Target: a polymer-forming cytoskeletal family protein from Borreliaceae, possibly a single domain of it.

Target sequence: MPVNIVDSYKWDCKLDSSLTFRGKLKFEGTLYLDSSFEGEISSKGGVLFIGKNSKVITNVVICDTLIVEGILKGNVNAASKVYLNSGCKIYGDVKTKKIFINDNIIFDGKCEMIKSNEIVDLFSFTVSQIKDTLQ

Starting nanobody (numbered sequentially): DVQLVESGGGLVQPGGSLRLSCAASGDIRRINDMGWYRQAPGKQRELVATIISKRFIYYADSVKGRFTISRDNAKNTVYLQMNSLRPEDTAVYYCNAETSYSSFSTLEYWGQGTLVTVSS

Predicted complex (target, then binder):
Amino acid sequence: MPVNIVDSYKWDCKLDSSLTFRGKLKFEGTLYLDSSFEGEISSKGGVLFIGKNSKVITNVVICDTLIVEGILKGNVNAASKVYLNSGCKIYGDVKTKKIFINDNIIFDGKCEMIKSNEIVDLFSFTVSQIKDTLQ
Amino acid sequence: DVQLVESGGGLVQPGGSLRLSCAASGDIRRINDMGWYRQAPGKQRELVATIISKRFIYYADSVKGRFTISRDNAKNTVYLQMNSLRPEDTAVYYCNAETSYSSFSTLEYWGQGTLVTVSS
């Protein structure tokens, strides 16, 4: 696979272990989480990347931008954007301004879109193991 | 006041390659995200690839493995290398940049677009 530009930058913080981390995690800047985590994750204005080897169990993730490749059980409050990359599984509600959804994802929850002057479109997905299509 | 200048579009045959460039100028220090969208005739504009917070890369599944996004920080230029092009890649490709103006607002900038046509 071609080397992408991300390899030329340092993460502000990276958690990458076969161990499960538990507790309350507050961060600023960017966080790459590629391990299992149980608890609370919050950042005012931060970017959270949940890697494909992560399983995150939380009541809510609070951040500005969320990128998911792994498994997230819990709700999301992302002030700006959510990116659901192929293979991710989300069990919980998502509140954000913009959402970008790839194929082959599982999303079991409601999506509430935040707009300053417009009616927010609400939709929900019922989860099954869907390999090729997002509804 | 950010200006985005795209280049590199054209006509190619299926299986061919193109490299798009987008040079950013002006007040570029606040740019966090840069990437490429495309709009085929009769379709909504869709995200192709983006570099998020200067660090994370997202690709639409339709282009994974065929397209590569990269950035030259010294030139504030974002590239999209497009390989194994298919007729369904035919679209106007737009450069997009977003700034972190405040926790309540984001400024979005768009290029004029560059046409990519993939046909025999």

All structures and binding effects described here come from computational prediction, not from experiment.

## Design 1

Q: Binder Asp33 forms a salt bridge with target Lys81, Ser53 grazes target Thr30 and Val47, and the Phe104 backbone hydrogen-bonds to target Lys97. What does Asp33→Glu/Ser53→Gly/Phe104→Trp do?

A: Predicted affinity decreases, and no reliable binding pose emerges. The longer acid or bulkier ring may fit poorly, but neither is tested alone. The starting nanobody remains the baseline.

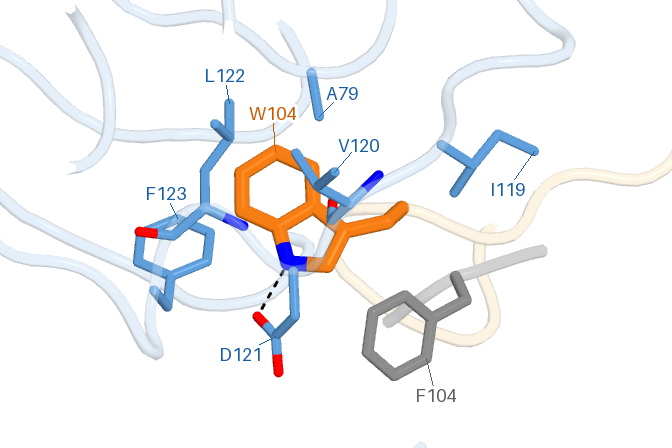
Phe104→Trp near target Ala79 and Ile119 through Phe123, with the old side chain gray, the new one orange and target residues blue. Dashes in these pictures mark polar contacts in a single prediction; some don't hold up in repeat predictions, and the text doesn't count them.

## Design 2

Q: Binder Phe56 rests against target Trp11, Thr30, Val47, Phe49 and Ile67, while Ile57 has no steady contact. How does Ser53→Asn/Phe56→Tyr/Ile57→Tyr fare?

A: It is expected to hurt, and the placement is uncertain. Tyrosine's hydroxyl may be unwelcome in the largely hydrophobic patch around binder position 56. The baseline stands.

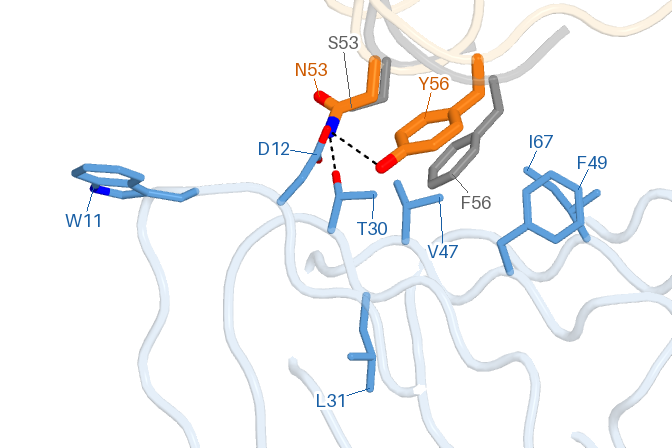
Phe56→Tyr and Ser53→Asn with target Trp11, Thr30, Val47, Phe49 and Ile67.

## Design 3

Q: Binder Ile51 makes no lasting contact, and Glu108 pairs with target Lys98. What follows from Ile51→Tyr/Ser53→Asn/Glu108→Tyr?

A: Predicted affinity is lower, without a dependable pose. Tyrosine cannot replace the salt bridge, which may contribute. None of these is kept.

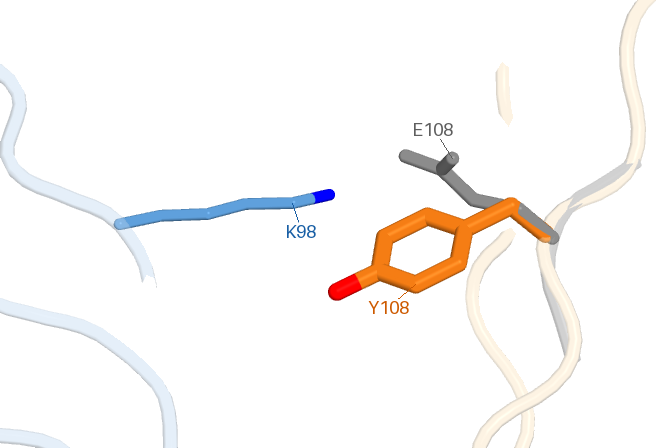
Edited side chain Glu108→Tyr near target Lys98, overlaid on the earlier pose.

## Design 4

Q: Binder Ser53 touches the target lightly, Ile57 not steadily, and Phe104 through its backbone. What about Ser53→Phe/Ile57→Ala/Phe104→Arg?

A: Predicted affinity decreases and the pose is unresolved, so no contacts explain the result. The baseline is unchanged.

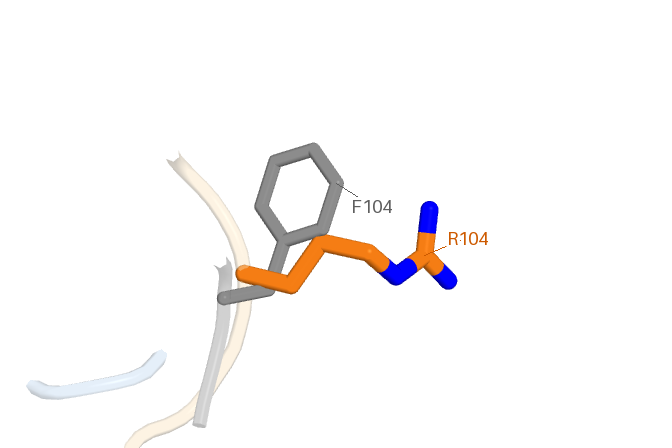
Phe104→Arg, with no target residue close enough to draw.

## Design 5

Q: Binder Arg55 contacts target Lys10, Asp12 and Thr30; Tyr58 lies against target Tyr83, Asn85 and Asn102; Glu98 pairs with target Lys81 and Lys98. What does Arg55→Gly/Tyr58→Asp/Glu98→Ala do?

A: The set is expected to hurt and is dropped. No trustworthy pose is found, plausibly because aromatic packing and salt bridges disappear together.

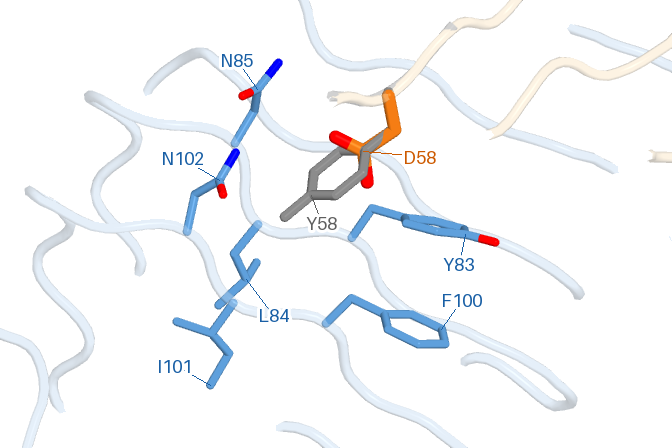
Tyr58→Asp overlaid on the earlier pose, near target Tyr83, Asn85, Phe100 and Asn102.

## Design 6

Q: In the binder's CDR2 loop, Ile57 lacks a steady partner and Tyr58 meets target Tyr83, Asn85 and Asn102. In CDR3, Phe104 bonds to target Lys97. How does Ile57→Pro/Tyr58→Trp/Phe104→Gly fare?

A: Predicted affinity increases, making this the baseline. Pro57 meets target Tyr9, while Trp58 covers target Tyr83, Phe100 and Asn102 and hydrogen-bonds to Asn85. Gly104 only brushes target Lys97. The pose shifts, separating binder Leu47 from target Tyr83, and binder Phe56 from target Phe49 and Ile67. A stiffer loop and broader ring may outweigh those losses.

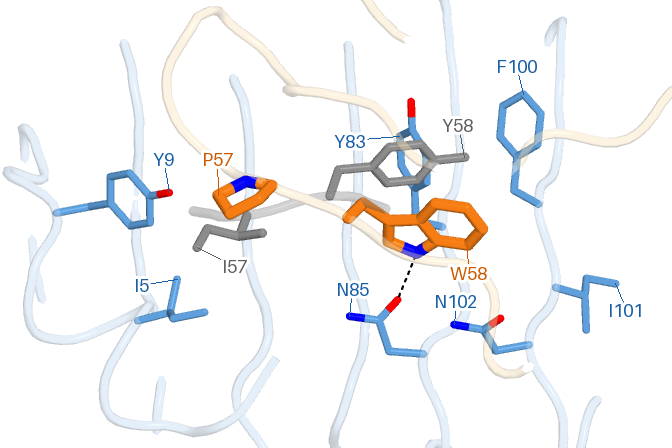
Tyr58→Trp and Ile57→Pro with target Tyr9, Tyr83, Asn85, Phe100 and Asn102.

## Design 7

Q: Binder Asp33 pairs with target Lys81, and Leu107 has no steady partner. What does Asp33→Leu/Leu107→Ile do?

A: Predicted affinity is far lower, with no credible pose. Replacing the lysine's charged partner with a hydrophobic group is the likelier cause. Both are discarded.

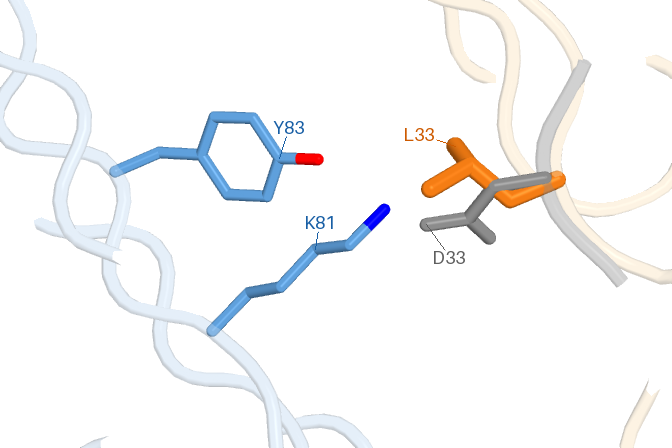
Asp33→Leu overlaid on the earlier pose, beside target Lys81 and Tyr83.

## Design 8

Q: Binder Arg55 forms a salt bridge with target Asp12 and hydrogen-bonds to Thr30 and the Lys10 backbone. Leu107 lacks a partner. What about Arg55→Met/Leu107→His?

A: Predicted affinity is about the same, so the baseline stays. In a shifted pose, Met55 leans on target Lys10 and His107 finds no steady contact. The arginine's polar bonds appear replaceable.

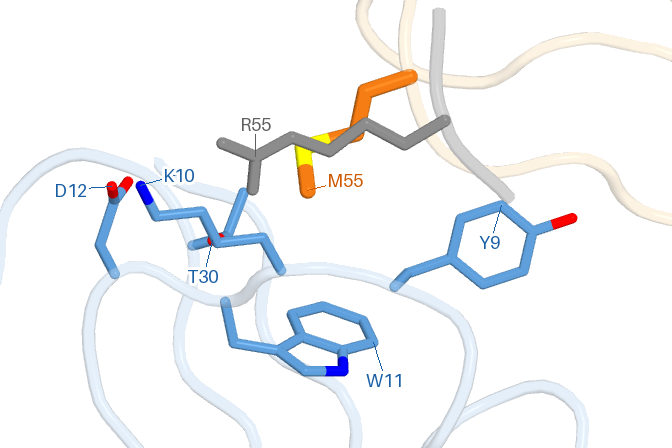
Arg55→Met with target Lys10, Asp12 and Thr30.

## Design 9

Q: Binder Phe56 now contacts target Tyr9, Trp11 and Thr30, Ser103 skims target Ile119, and Glu108 pairs with target Lys98. How does Phe56→Ile/Ser103→Pro/Glu108→Asp fare?

A: It is expected to help and becomes the baseline. The pose shifts: Ile56 meets target Thr30 and Phe49, Pro103 settles against target Lys44 and Gly45, and Asp108 keeps the salt bridge. Binder Trp58 leaves target Phe100, but binder Gly104 gains backbone hydrogen bonds to target Asp64 and Ser80. The proline-glycine pair probably shapes CDR3 to fit these target loops.

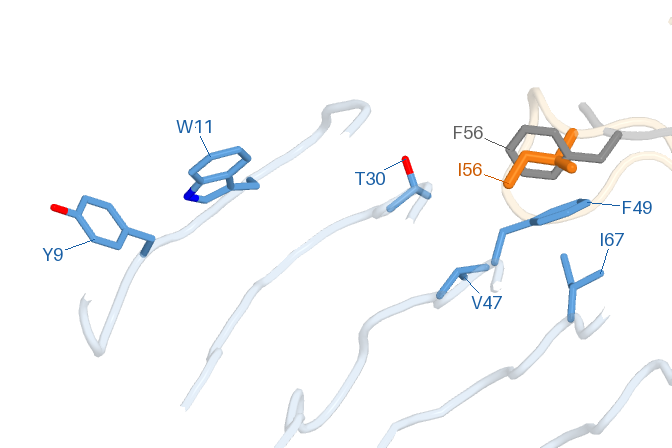
Phe56→Ile among target Tyr9, Trp11, Thr30, Phe49 and Ile67.

## Design 10

Q: Binder Ser53 grazes target Thr30 and Val47, and Asp108 pairs with target Lys98. What does Ser53→Thr/Asp108→Thr do?

A: Predicted affinity decreases sharply, and neither is kept. The pose shifts, with Thr53 against target Val47 and binder Trp58 back on target Phe100. However, Thr108 loses the salt bridge, binder Pro103 loses its packing, and binder Gly104 releases target Asp64. The acid may help anchor CDR3.

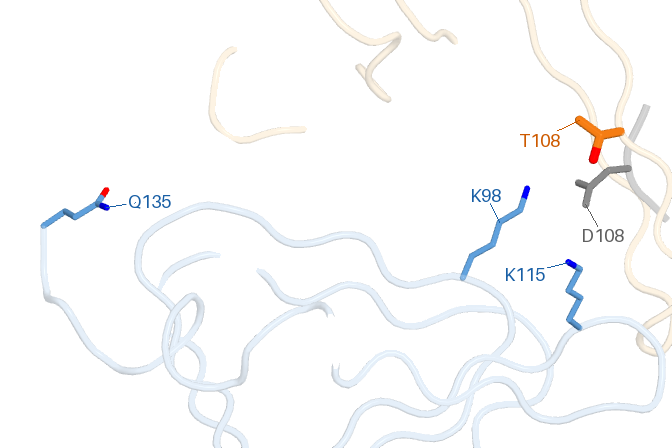
Asp108→Thr with target Lys98, Lys115 and Gln135.

## Design 11

Q: Binder Trp58 contacts target Tyr83 and Asn85, and the Gly104 backbone bonds to target Asp64, Ser80 and Lys97. Ser53 makes only slight contact. What follows from Ser53→Ala/Trp58→Tyr/Gly104→Phe?

A: Predicted affinity is much lower, so the baseline holds. Ala53 grazes target Val47, and Tyr58 contacts target Tyr83, Asn85 and Asn102. Phe104 loses the backbone bonds and binder Pro103 loses its packing, suggesting that a side chain at 104 disrupts the loop's fit.

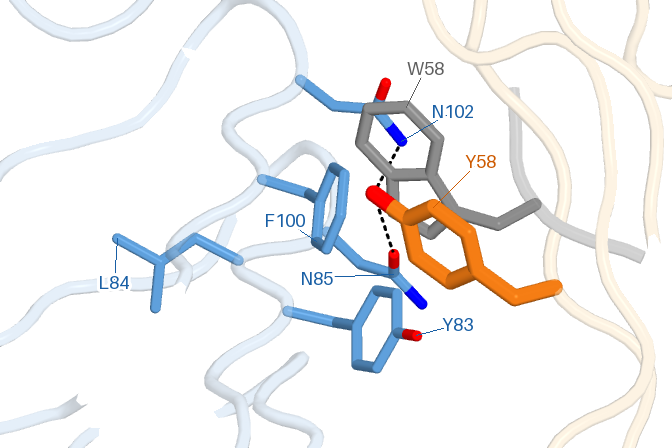
Trp58→Tyr with target Tyr83, Asn85, Phe100 and Asn102.

## Design 12

Q: Binder Ile56 touches target Thr30 and Phe49, Glu98 pairs with target Lys81 and Lys98, and Gly104 bonds through its backbone. What about Ile56→Gly/Glu98→Asp/Gly104→Thr?

A: The set is expected to hurt badly and is dropped, with no convincing pose. Lost hydrophobic bulk, a shorter acid and a crowded loop could each contribute.

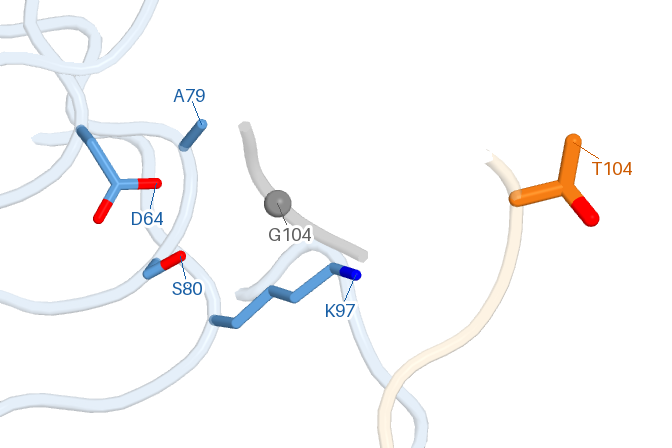
Gly104→Thr overlaid on the earlier pose, near target Asp64, Ala79, Ser80 and Lys97.

## Design 13

Q: Binder Ser100 has no steady contact, and Ser105 brushes target Lys97. What does Ser100→Lys/Ser105→Asp do?

A: Predicted affinity is higher, and both enter the baseline. Lys100 forms a salt bridge with target Asp64, the likeliest source of the gain. Asp105 still only brushes target Lys97, though their opposite charges may help.

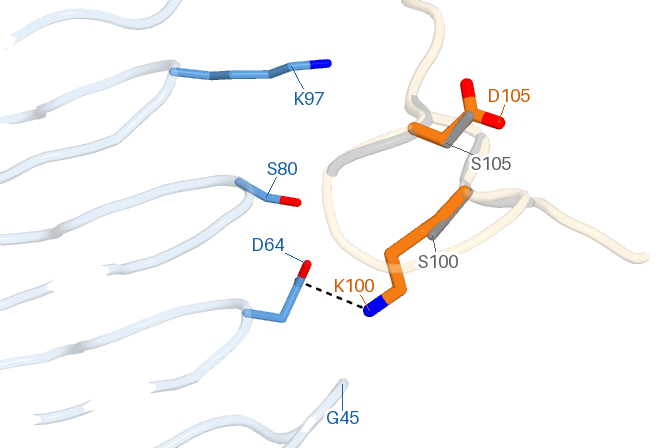
Ser100→Lys and Ser105→Asp with target Gly45, Asp64, Ser80 and Lys97.

## Design 14

Q: Binder Thr99 and Leu107 lack steady contacts, and Thr106 skims target Ser80 and Lys97. How does Thr99→Val/Thr106→Ser/Leu107→Glu fare?

A: Predicted affinity increases, and all are carried forward, although none steadily touches the target. Binder Lys100 gains a hydrogen bond to target Ser80, while binder Tyr37 leaves target Phe100 and binder Glu98 leaves target Lys98. These contacts do not clearly explain the gain.

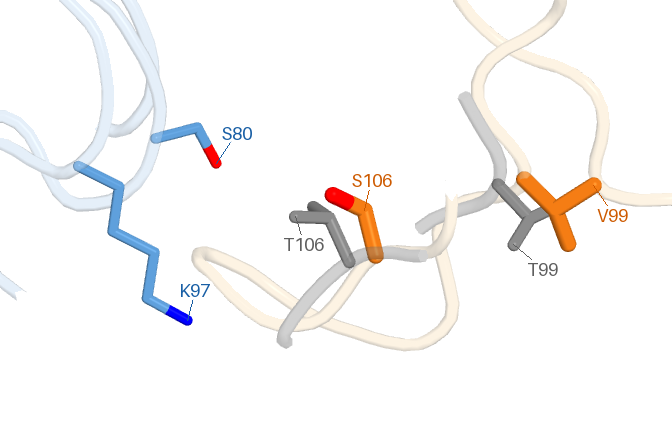
Thr106→Ser and Thr99→Val near target Ser80 and Lys97.

## Design 15

Q: Binder Pro57 rests on target Tyr9, and Gly104 bonds to target Asp64, Ser80 and Lys97. What does Pro57→Ile/Gly104→Asn do?

A: Predicted affinity decreases steeply, leaving the baseline in place. In a shifted pose, Ile57 still meets target Tyr9 and adds a backbone hydrogen bond. Asn104 holds only target Lys97, and binder Pro103 loses its packing, so glycine's loss is the likelier cause.

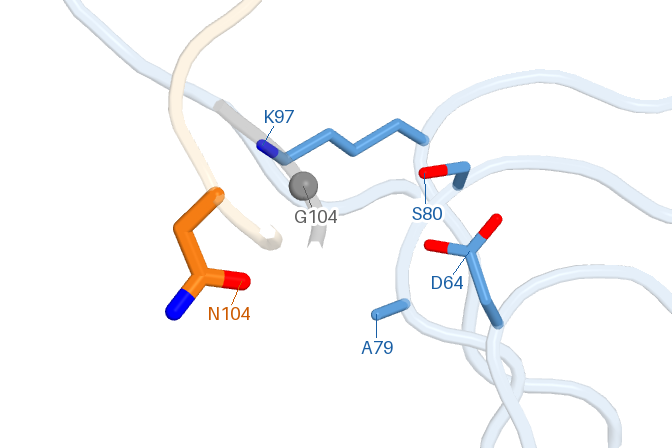
Gly104→Asn with target Asp64, Ala79, Ser80 and Lys97.

## Design 16

Q: Binder Arg55 engages target Lys10 and Asp12, Gly104 holds target Asp64, Ser80 and Lys97, and Asp108 pairs with target Lys98. What about Arg55→Lys/Gly104→Tyr/Asp108→Ser?

A: It is expected to hurt greatly and is set aside. The pose shifts, and Lys55 keeps only the salt bridge to target Asp12. Binder Pro103 and Tyr104 disengage, and Ser108 merely grazes target Lys98. Since position 55 tolerated methionine, the CDR3 substitutions are probably responsible.

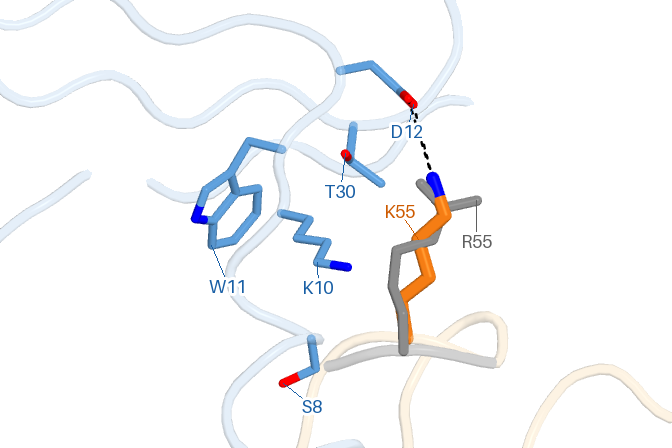
Arg55→Lys with target Lys10, Asp12 and Thr30.

## Design 17

Q: Binder Asp33 pairs with target Lys81, and Ile52 lies against target Ile67 and Tyr83. What does Asp33→Ser/Ile52→Val do?

A: Predicted affinity is far lower, and neither is kept. Val52 preserves the packing partners, but Ser33 loses the salt bridge and binder Lys100 releases target Ser80. The missing charge probably matters most.

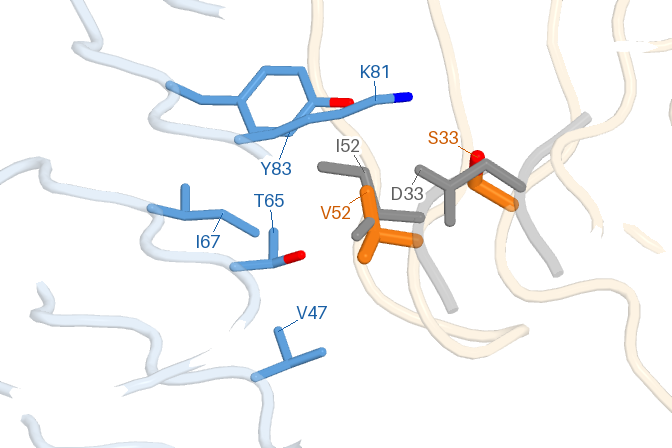
Ile52→Val and Asp33→Ser with target Ile67, Lys81 and Tyr83.

## What the target wants

Design 14 is the best overall, with a confidently modelled interface and much higher predicted affinity than the start.

Final sequence: DVQLVESGGGLVQPGGSLRLSCAASGDIRRINDMGWYRQAPGKQRELVATIISKRIPWYADSVKGRFTISRDNAKNTVYLQMNSLRPEDTAVYYCNAEVKYSPGDSEDYWGQGTLVTVSS

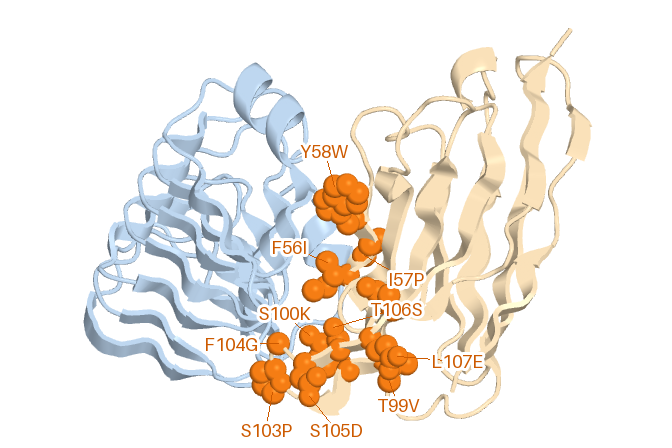
The final complex, with the target pale blue, the binder pale orange and side chains differing from the start as orange spheres.

The predictions favor hydrophobic binder residues against the target's nonpolar surface: Ile52, Ile56, Pro57 and Trp58 together cover target Tyr9, Trp11, Ile67 and Tyr83. Binder Leu47 on target Phe100, and Tyr59 and Asp61 bonding to target Asn102, also contribute contacts but were never varied.

They also favor matched charges: binder Asp33 and Glu98 for target Lys81, an acid at binder 108 for target Lys98, and binder Lys100 for target Asp64. In CDR3, Pro103 followed by Gly104 appears to let the backbone bond to target Asp64, Ser80 and Lys97. Binder positions 55 and 107 look more tolerant.

The predictions argue against adding a side chain at binder 104, neutralizing 33 or 108, or stripping the bulk from 56 or 58. Because substitutions always came in groups, each single-position preference remains an inference.